# Side-chain swaps in a nanobody against a Methanofollis thioredoxin

The target is the thiol reductase thioredoxin from Methanofollis.

Target sequence: MPRLVLIDFYSAWCEPCREQTAAVDEVAGRLGEAVEVRKVDVAERRDLVSAYRLTTVPTIVIEMDGKVVKRLERPADAETLESLLNSLTDDHETRGRDYEQTSAD

Starting nanobody, numbered sequentially along the chain: EVQLVESGGGLVQAGGSLRLFCAASGFVSGEGAMAWLRQAPGKRREWVALIYRDGAALYAKSVKDRFTISRDNAKNTVSLQMNSLKPEDTAIYFCAKIWLEDGRTRLSWGQGTQVTVSS

In silico complex, binder last:
């Protein structure tokens, strides 16, 4: 199983961030141990803002085995997030497809 | 003891531009972040832009690529350049100072300046 990490970058006074975080919490409840969720307040983690080259919030970053495979700067509901995470897992395990790093920079 | 005073608001046609200014007086930590928030009638106050001491900036998605926040640490000022304004940008705009207290983000804001965008 690839290690999936979903990073939820947010700000405390950002209403779209609050909605995105609620969707993230819902998908975390559905998938359990299949995804590790990290929530990052951008006011507290200037270093991560720089490291991930963020320009806006909310931003979702999905890593697979330590590599960024998706970046979402548009809101996504829990169903969309779950489908995306399941698709990443299924493609990696069931097809034997060669990994190709996307250009998420 | 920090006082934040916004200015530069006004009435503008859709598609137009305005530049807001925020003057900080009293003690201002040079290491804090500054922000712009806005509140439209009947709506919750929402985050617009944040700028760190080193000049790095973050924007709400709705204003990204149209608004630019900047700061002048020597003058203790922050500004917000607003281009391609839309009626949805109509709001009272607040300048804010952000800091950490006991591991939690805190902010305070000024009295606000009105921006009205006519169609």
């Amino acid at each position: 199983m690839p290690r999936l990490v979903l990073i939820d970058f947010y700000s405390a006074w950002c209403e779209p961030c609050r909605e995105q975080t609620a969707a993230v919490d819902e998908v975390a409840g559905r998938l359990g141990e299949a995804v590790e969720v990290r929530k990052v307040d951008v006011a507290e983690r200037r270093d991560l803002v720089s490291a991930y080259r963020l320009t806006t919030v909310p931003t979702i970053v999905i890593e697979m085995d330590g590599k960024v495979v998706k970046r979402l700067e548009r809101p996504a509901d829990a169903e969309t997030l779950e489908s995306l995470l399941n698709s990443l897992t299924d493609d990696h395990e069931t097809r034997g497809r060669d990994y190709e790093q996307t250009s998420a920079d | 003891e920090v006082q934040l005073v916004e200015s530069g608001g006004g009435l503008v046609q859709a598609g137009g531009s305005l530049r807001l200014f925020c003057a900080a007086s009293g003690f201002v930590s040079g290491e804090g972040a500054m922000a712009w928030l806005r509140q439209a009638p009947g709506k919750r106050r929402e985050w617009v832009a944040l700028i760190y001491r080193d000049g790095a900036a973050l924007y709400a998605k709705s204003v990204k690529d149209r608004f630019t926040i900047s700061r002048d640490n020597a003058k203790n000022t922050v500004s917000l350049q607003m281009n391609s304004l839309k009626p949805e940008d109509t709001a009272i705009y607040f300048c804010a100072k952000i800091w950490l207290e006991d591991g939690r983000t805190r902010l305070s804001w000024g009295q606000g300046t009105q921006v009205t965008v006519s169609s």

All structures and rankings here are computed rather than measured, reflecting how a structure prediction model judges each variant's interface.

## Y52Q

The first candidate puts glutamine in place of the binder's Tyr52, a CDR2 residue that hydrogen-bonds to the backbone of target Val42 and lies against target Arg46 and Val49. It ranks worse than the starting design. The model cannot place this variant reliably, but glutamine probably lacks the reach and flat surface that let tyrosine make both kinds of contact.

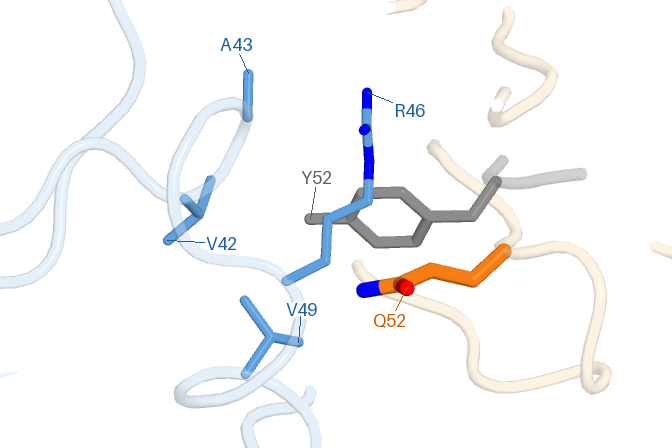
Y52Q, with the old side chain in gray, the new one in orange, and target Val42, Ala43, Arg46 and Val49 in blue. Dashes in these pictures mark polar contacts in a single prediction; the discussion ignores those that don't recur across predictions.

## L58M

Leu58, also in CDR2, nestles among target Val42, Val49, Leu54 and Thr55. With methionine there, the design ranks worse. No dependable pose emerges, though this largely hydrophobic patch may suit a compact, branched side chain better than a long, flexible one.

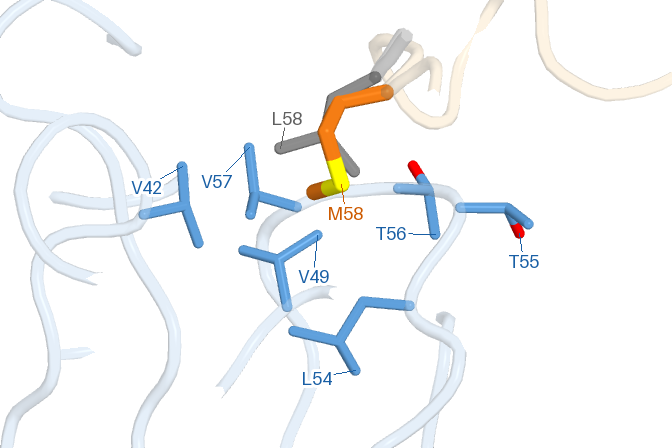
L58M among target Val42, Val49, Leu54 and Thr55.

## Y52E

Here glutamate replaces binder Tyr52, the ring that spans target Val42, Arg46 and Val49. The candidate ranks far worse than the start, and its placement is uncertain. One might expect a salt bridge to the arginine, but losing the ring and putting a charge beside two valines probably costs more than that could repay.

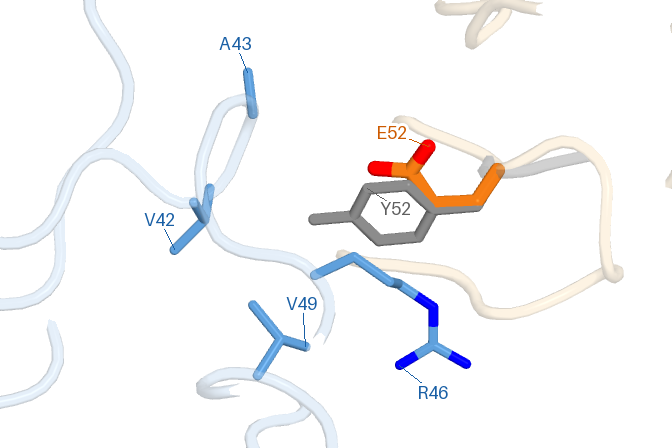
Y52E laid onto the earlier design's pose, beside target Val42, Arg46 and Val49.

## A57H

CDR2's Ala57, which only grazes target Thr55, becomes histidine. This ranks far worse, with no trustworthy pose. So slight a contact does not explain the drop; perhaps the loop needs a small residue here to hold its shape.

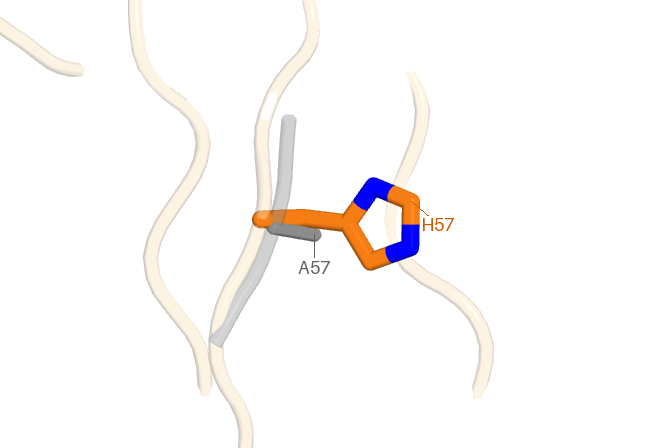
A57H laid onto the earlier design's pose, with no target residue close enough to draw.

## Y52M + T105N

Methionine takes over from binder Tyr52 at target Val42, Arg46 and Val49, while asparagine replaces CDR3's Thr105, which rests on target Trp13. Together they rank far worse, leaving the start as the best design so far. The new contacts are uncertain. Methionine cannot supply tyrosine's hydrogen bond, but either swap could be responsible.

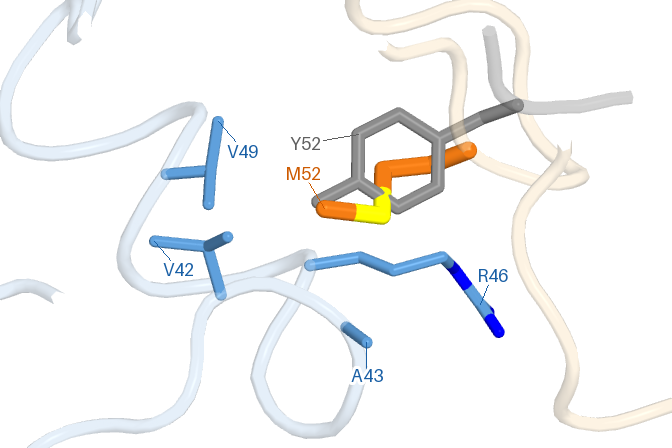
Y52M near target Val42, Arg46 and Val49.

## A56L + L107V

Ala56 in CDR2, just brushing target Arg46, grows to leucine, and Leu107 in CDR3, lying against target Trp13, shrinks to valine. The pair ranks far better and becomes the best design so far, so both swaps carry forward.

Leu56 now leans on target Arg46 and Ser50, and Val107 keeps the tryptophan contact. In the binder's framework, Glu46 also comes against target Cys14 and hydrogen-bonds to the backbone of target Glu15, although this brings two negative charges close. Fuller coverage of the target helix by leucine is a plausible reason for the gain, but neither swap is tested alone.

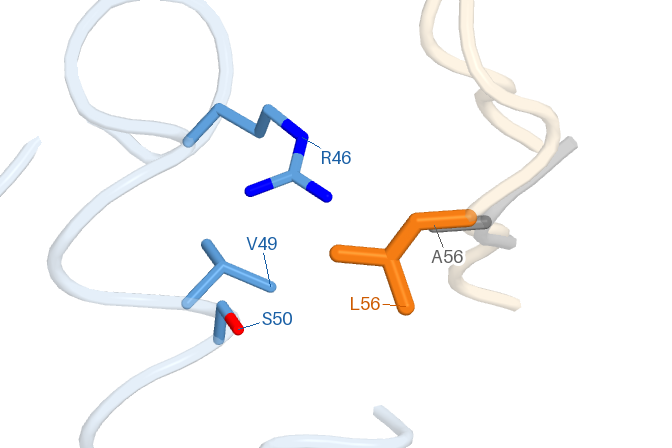
A56L beside target Arg46, Val49 and Ser50.

## L56F + I98L

The binder's new Leu56, on target Arg46 and Ser50, becomes phenylalanine. CDR3's Ile98, in faint contact with target Trp13 and Ala43, becomes leucine. Against the best design so far, this ranks far worse, and the model settles on no clear arrangement. The ring may fit the helix poorly, or the altered branching at 98 may disturb CDR3.

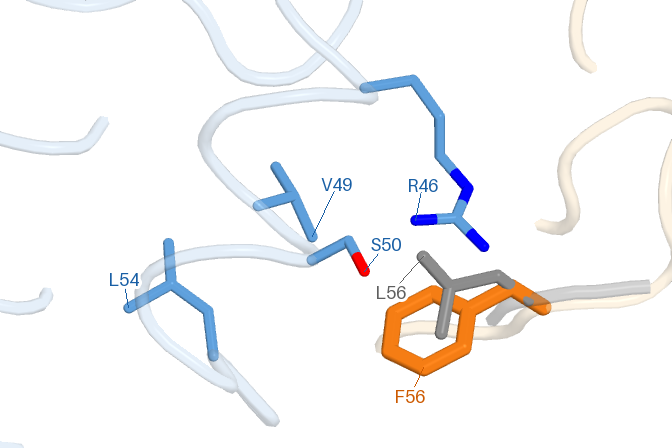
L56F with target Arg46, Val49, Ser50 and Leu54.

## Y52Q with Leu56 and Val107

Glutamine again replaces binder Tyr52, which still holds the backbone of target Val42 and covers target Arg46 and Val49. In this background the swap ranks far worse. There is no reliable pose to inspect, but the added packing nearby apparently cannot stand in for the tyrosine.

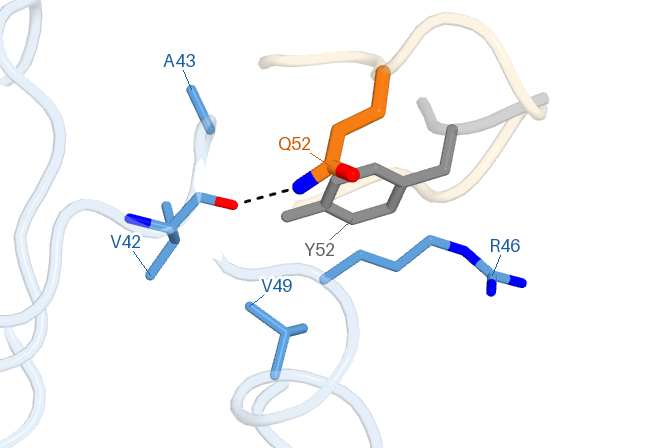
Y52Q facing target Val42, Arg46 and Val49.

## L56R + V107Y

This candidate trades binder Leu56, against target Arg46 and Ser50, for arginine, and binder Val107, against target Trp13, for tyrosine. It ranks far worse.

Arg56 keeps target Ser50 but loses target Arg46, possibly through charge repulsion. Tyr107 touches target Ala12 and Trp13, and binder Trp47 gains packing on that tryptophan too. Meanwhile binder Glu46 leaves target Cys14 and Glu15. The larger side chains may shift the whole nanobody, though their effects cannot be separated.

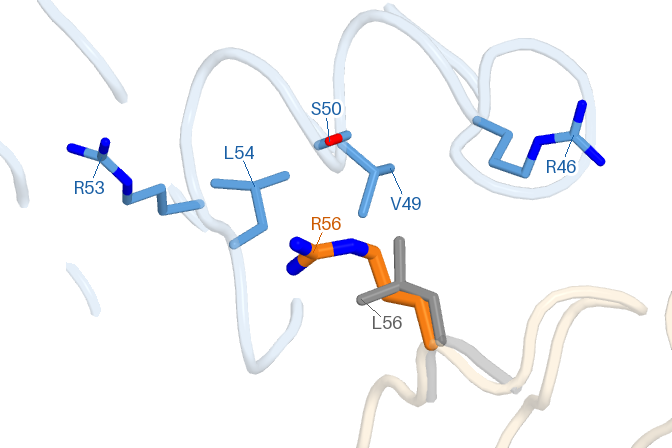
L56R near target Arg46, Val49, Ser50 and Arg53.

## D54Y + L100H

Asp54 in CDR2 forms a salt bridge with target Arg46, and Leu100 in CDR3 rests against target Glu44. Changing them to tyrosine and histidine gives a candidate that ranks far worse. Its pose is unresolved. Losing the charge pair is a likely cost, and the histidine may add to it.

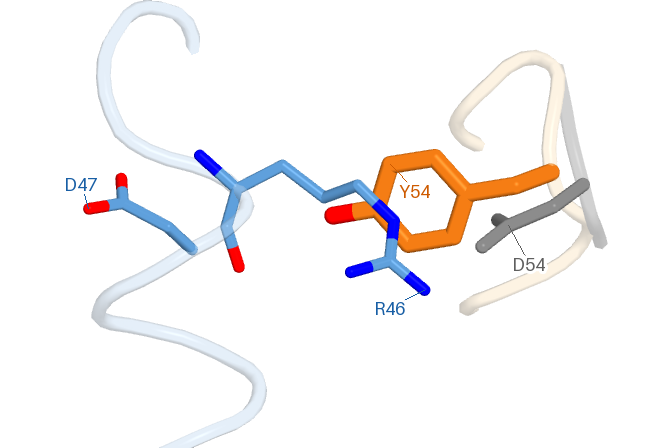
D54Y laid onto the earlier design's pose, near target Arg46 and Asp47.

## Y52W + L58F

Two binder side chains grow: Tyr52, on target Val42, Arg46 and Val49, becomes tryptophan, and Leu58, which shares those valines and reaches target Leu54 and Thr55, becomes phenylalanine. The result ranks far worse and cannot be placed with confidence. Two bigger groups may crowd the same patch, and tryptophan also lacks tyrosine's hydroxyl.

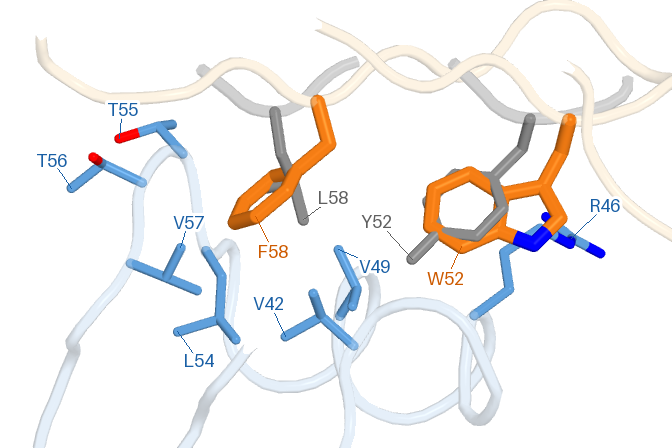
Y52W and L58F with target Val42, Arg46, Val49, Leu54 and Thr55.

## D54S

Serine replaces binder Asp54, the salt-bridge partner of target Arg46. This single swap ranks far worse. The model offers no firm pose, but serine is too small to make crowding likely, which points to the missing negative charge.

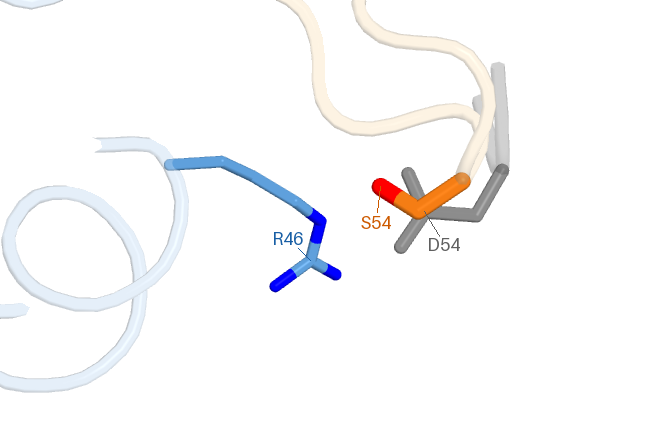
D54S laid onto the earlier design's pose, beside target Arg46.

## Y59H

CDR2's Tyr59 pairs backbone to backbone with target Thr55 and makes another backbone hydrogen bond to target Thr56. With histidine in its place, the candidate ranks better, and His59 joins Leu56 and Val107 in the best design so far.

Both hydrogen bonds persist, as main-chain bonds can when a side chain changes. Binder Lys61 now sits near the like-charged target Arg74, which should not help, so the contacts do not explain the improvement.

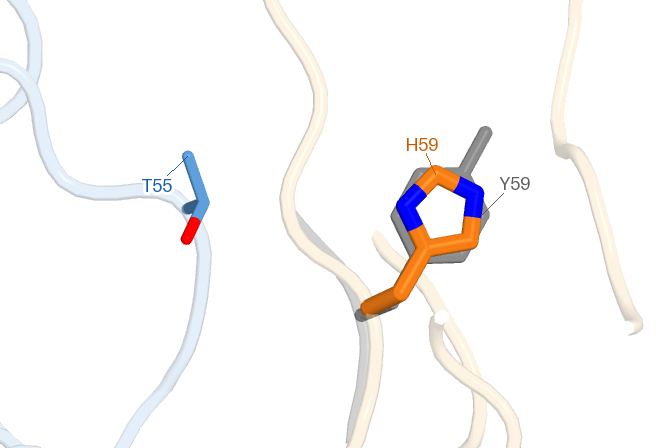
Y59H next to target Thr55.

## L56F

Binder Leu56, now lying against target Val49 and Ser50, becomes phenylalanine with no accompanying swap. The design ranks far worse.

The ring settles on target Arg46 and Val49, and binder Leu50 picks up target Ala43. However, two backbone hydrogen bonds disappear: binder His59 to target Thr55, and binder Lys61 to target Thr56. Making room for the ring seems to pull the nanobody out of register with that target loop.

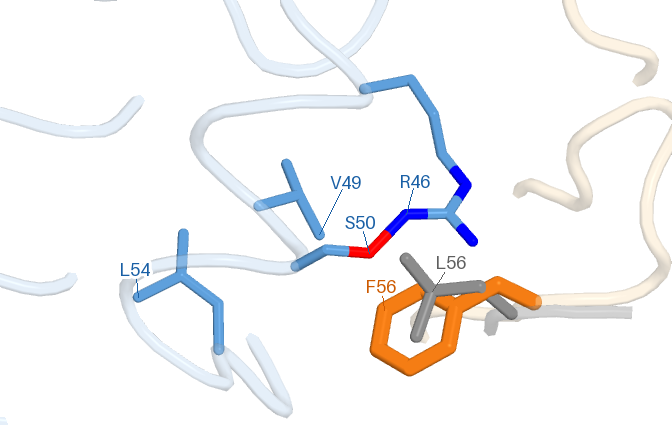
L56F among target Arg46, Val49, Ser50 and Leu54.

## L58F + T105Y

Phenylalanine replaces binder Leu58 amid target Val42, Val49, Leu54 and Thr55, and tyrosine replaces binder Thr105, which now hydrogen-bonds to target Glu44. The combination ranks far worse, with no credible pose. A snug fit around leucine would agree with the other swaps at 58, but the change at 105 could matter as well.

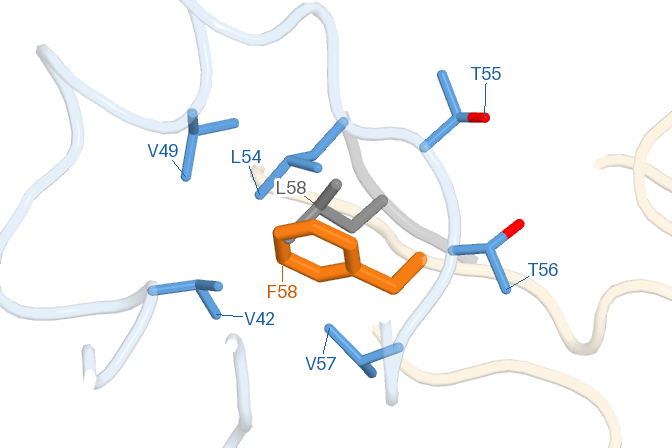
L58F beside target Val42, Val49, Leu54 and Thr55.

## L56F + A57M

Binder Leu56, on target Val49 and Ser50, becomes phenylalanine, while its neighbor Ala57, skimming target Leu54 and Thr55, becomes methionine. This candidate ranks far worse, and its contacts cannot be read reliably. L56F alone already causes a large drop, so methionine's part is unknown.

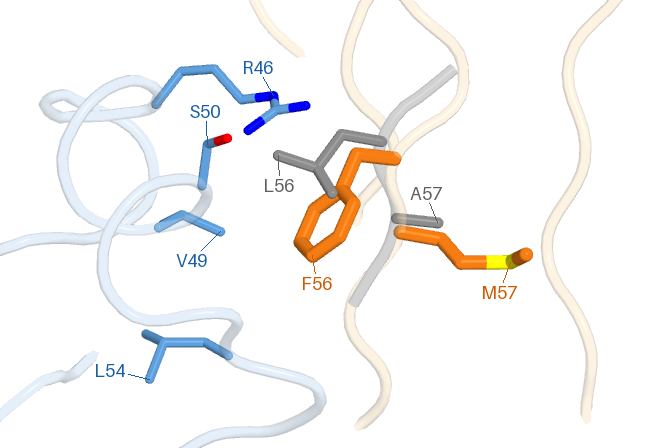
L56F and A57M near target Arg46, Val49, Ser50 and Leu54.

## Y52K + I98L

Lysine replaces binder Tyr52 at target Val42, Arg46 and Val49, and leucine replaces binder Ile98 at the fringe of target Trp13 and Ala43. The pair ranks far worse and has no well-defined pose. Lysine gives up the ring and would bring a positive charge toward the arginine, a likely penalty, although I98L is never tested alone.

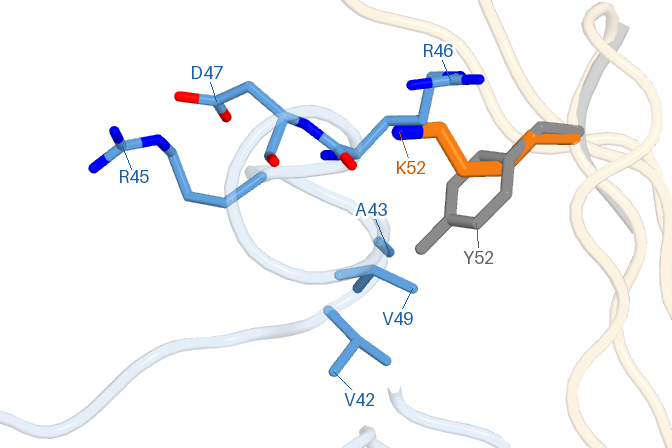
Y52K laid onto the earlier design's pose, near target Val42, Arg45, Arg46 and Val49.

## A56L + Y59H + L107V

The best design overall carries these three swaps and ranks far better than the start, with a confidently predicted interface.

Final sequence: EVQLVESGGGLVQAGGSLRLFCAASGFVSGEGAMAWLRQAPGKRREWVALIYRDGLALHAKSVKDRFTISRDNAKNTVSLQMNSLKPEDTAIYFCAKIWLEDGRTRVSWGQGTQVTVSS

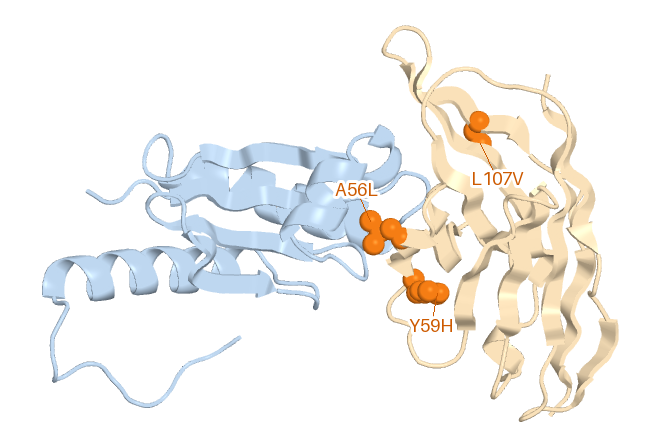
The whole final complex, with the target in pale blue, the binder in pale orange, and the A56L, Y59H and L107V side chains as orange spheres.

## What this target wants from a binder

The predictions favor a closely fitted CDR2 over the target surface from Val42 to Thr56. On the binder, that means tyrosine at 52 for packing and a hydrogen bond, aspartate at 54 to pair with target Arg46, and medium-sized aliphatic side chains, here leucines, at 56 and 58. Alanine is preferred at 57. Position 59 bonds through its backbone, with histidine ranking above tyrosine.

A second patch centers on target Trp13, which is met in the final model by binder Leu37, Val107, Trp109 and the backbone of Trp47. Framework residues Arg44, Glu46 and Lys64 add salt bridges to target Glu15, Arg18 and Glu73, respectively, though no swap tests them.

The predictions argue against replacing binder Tyr52 or Leu58, removing the charge at 54, or putting a ring at 56 or 57. Arginine at 56 and the CDR3 swaps appear only in pairs, so conclusions about them are less certain.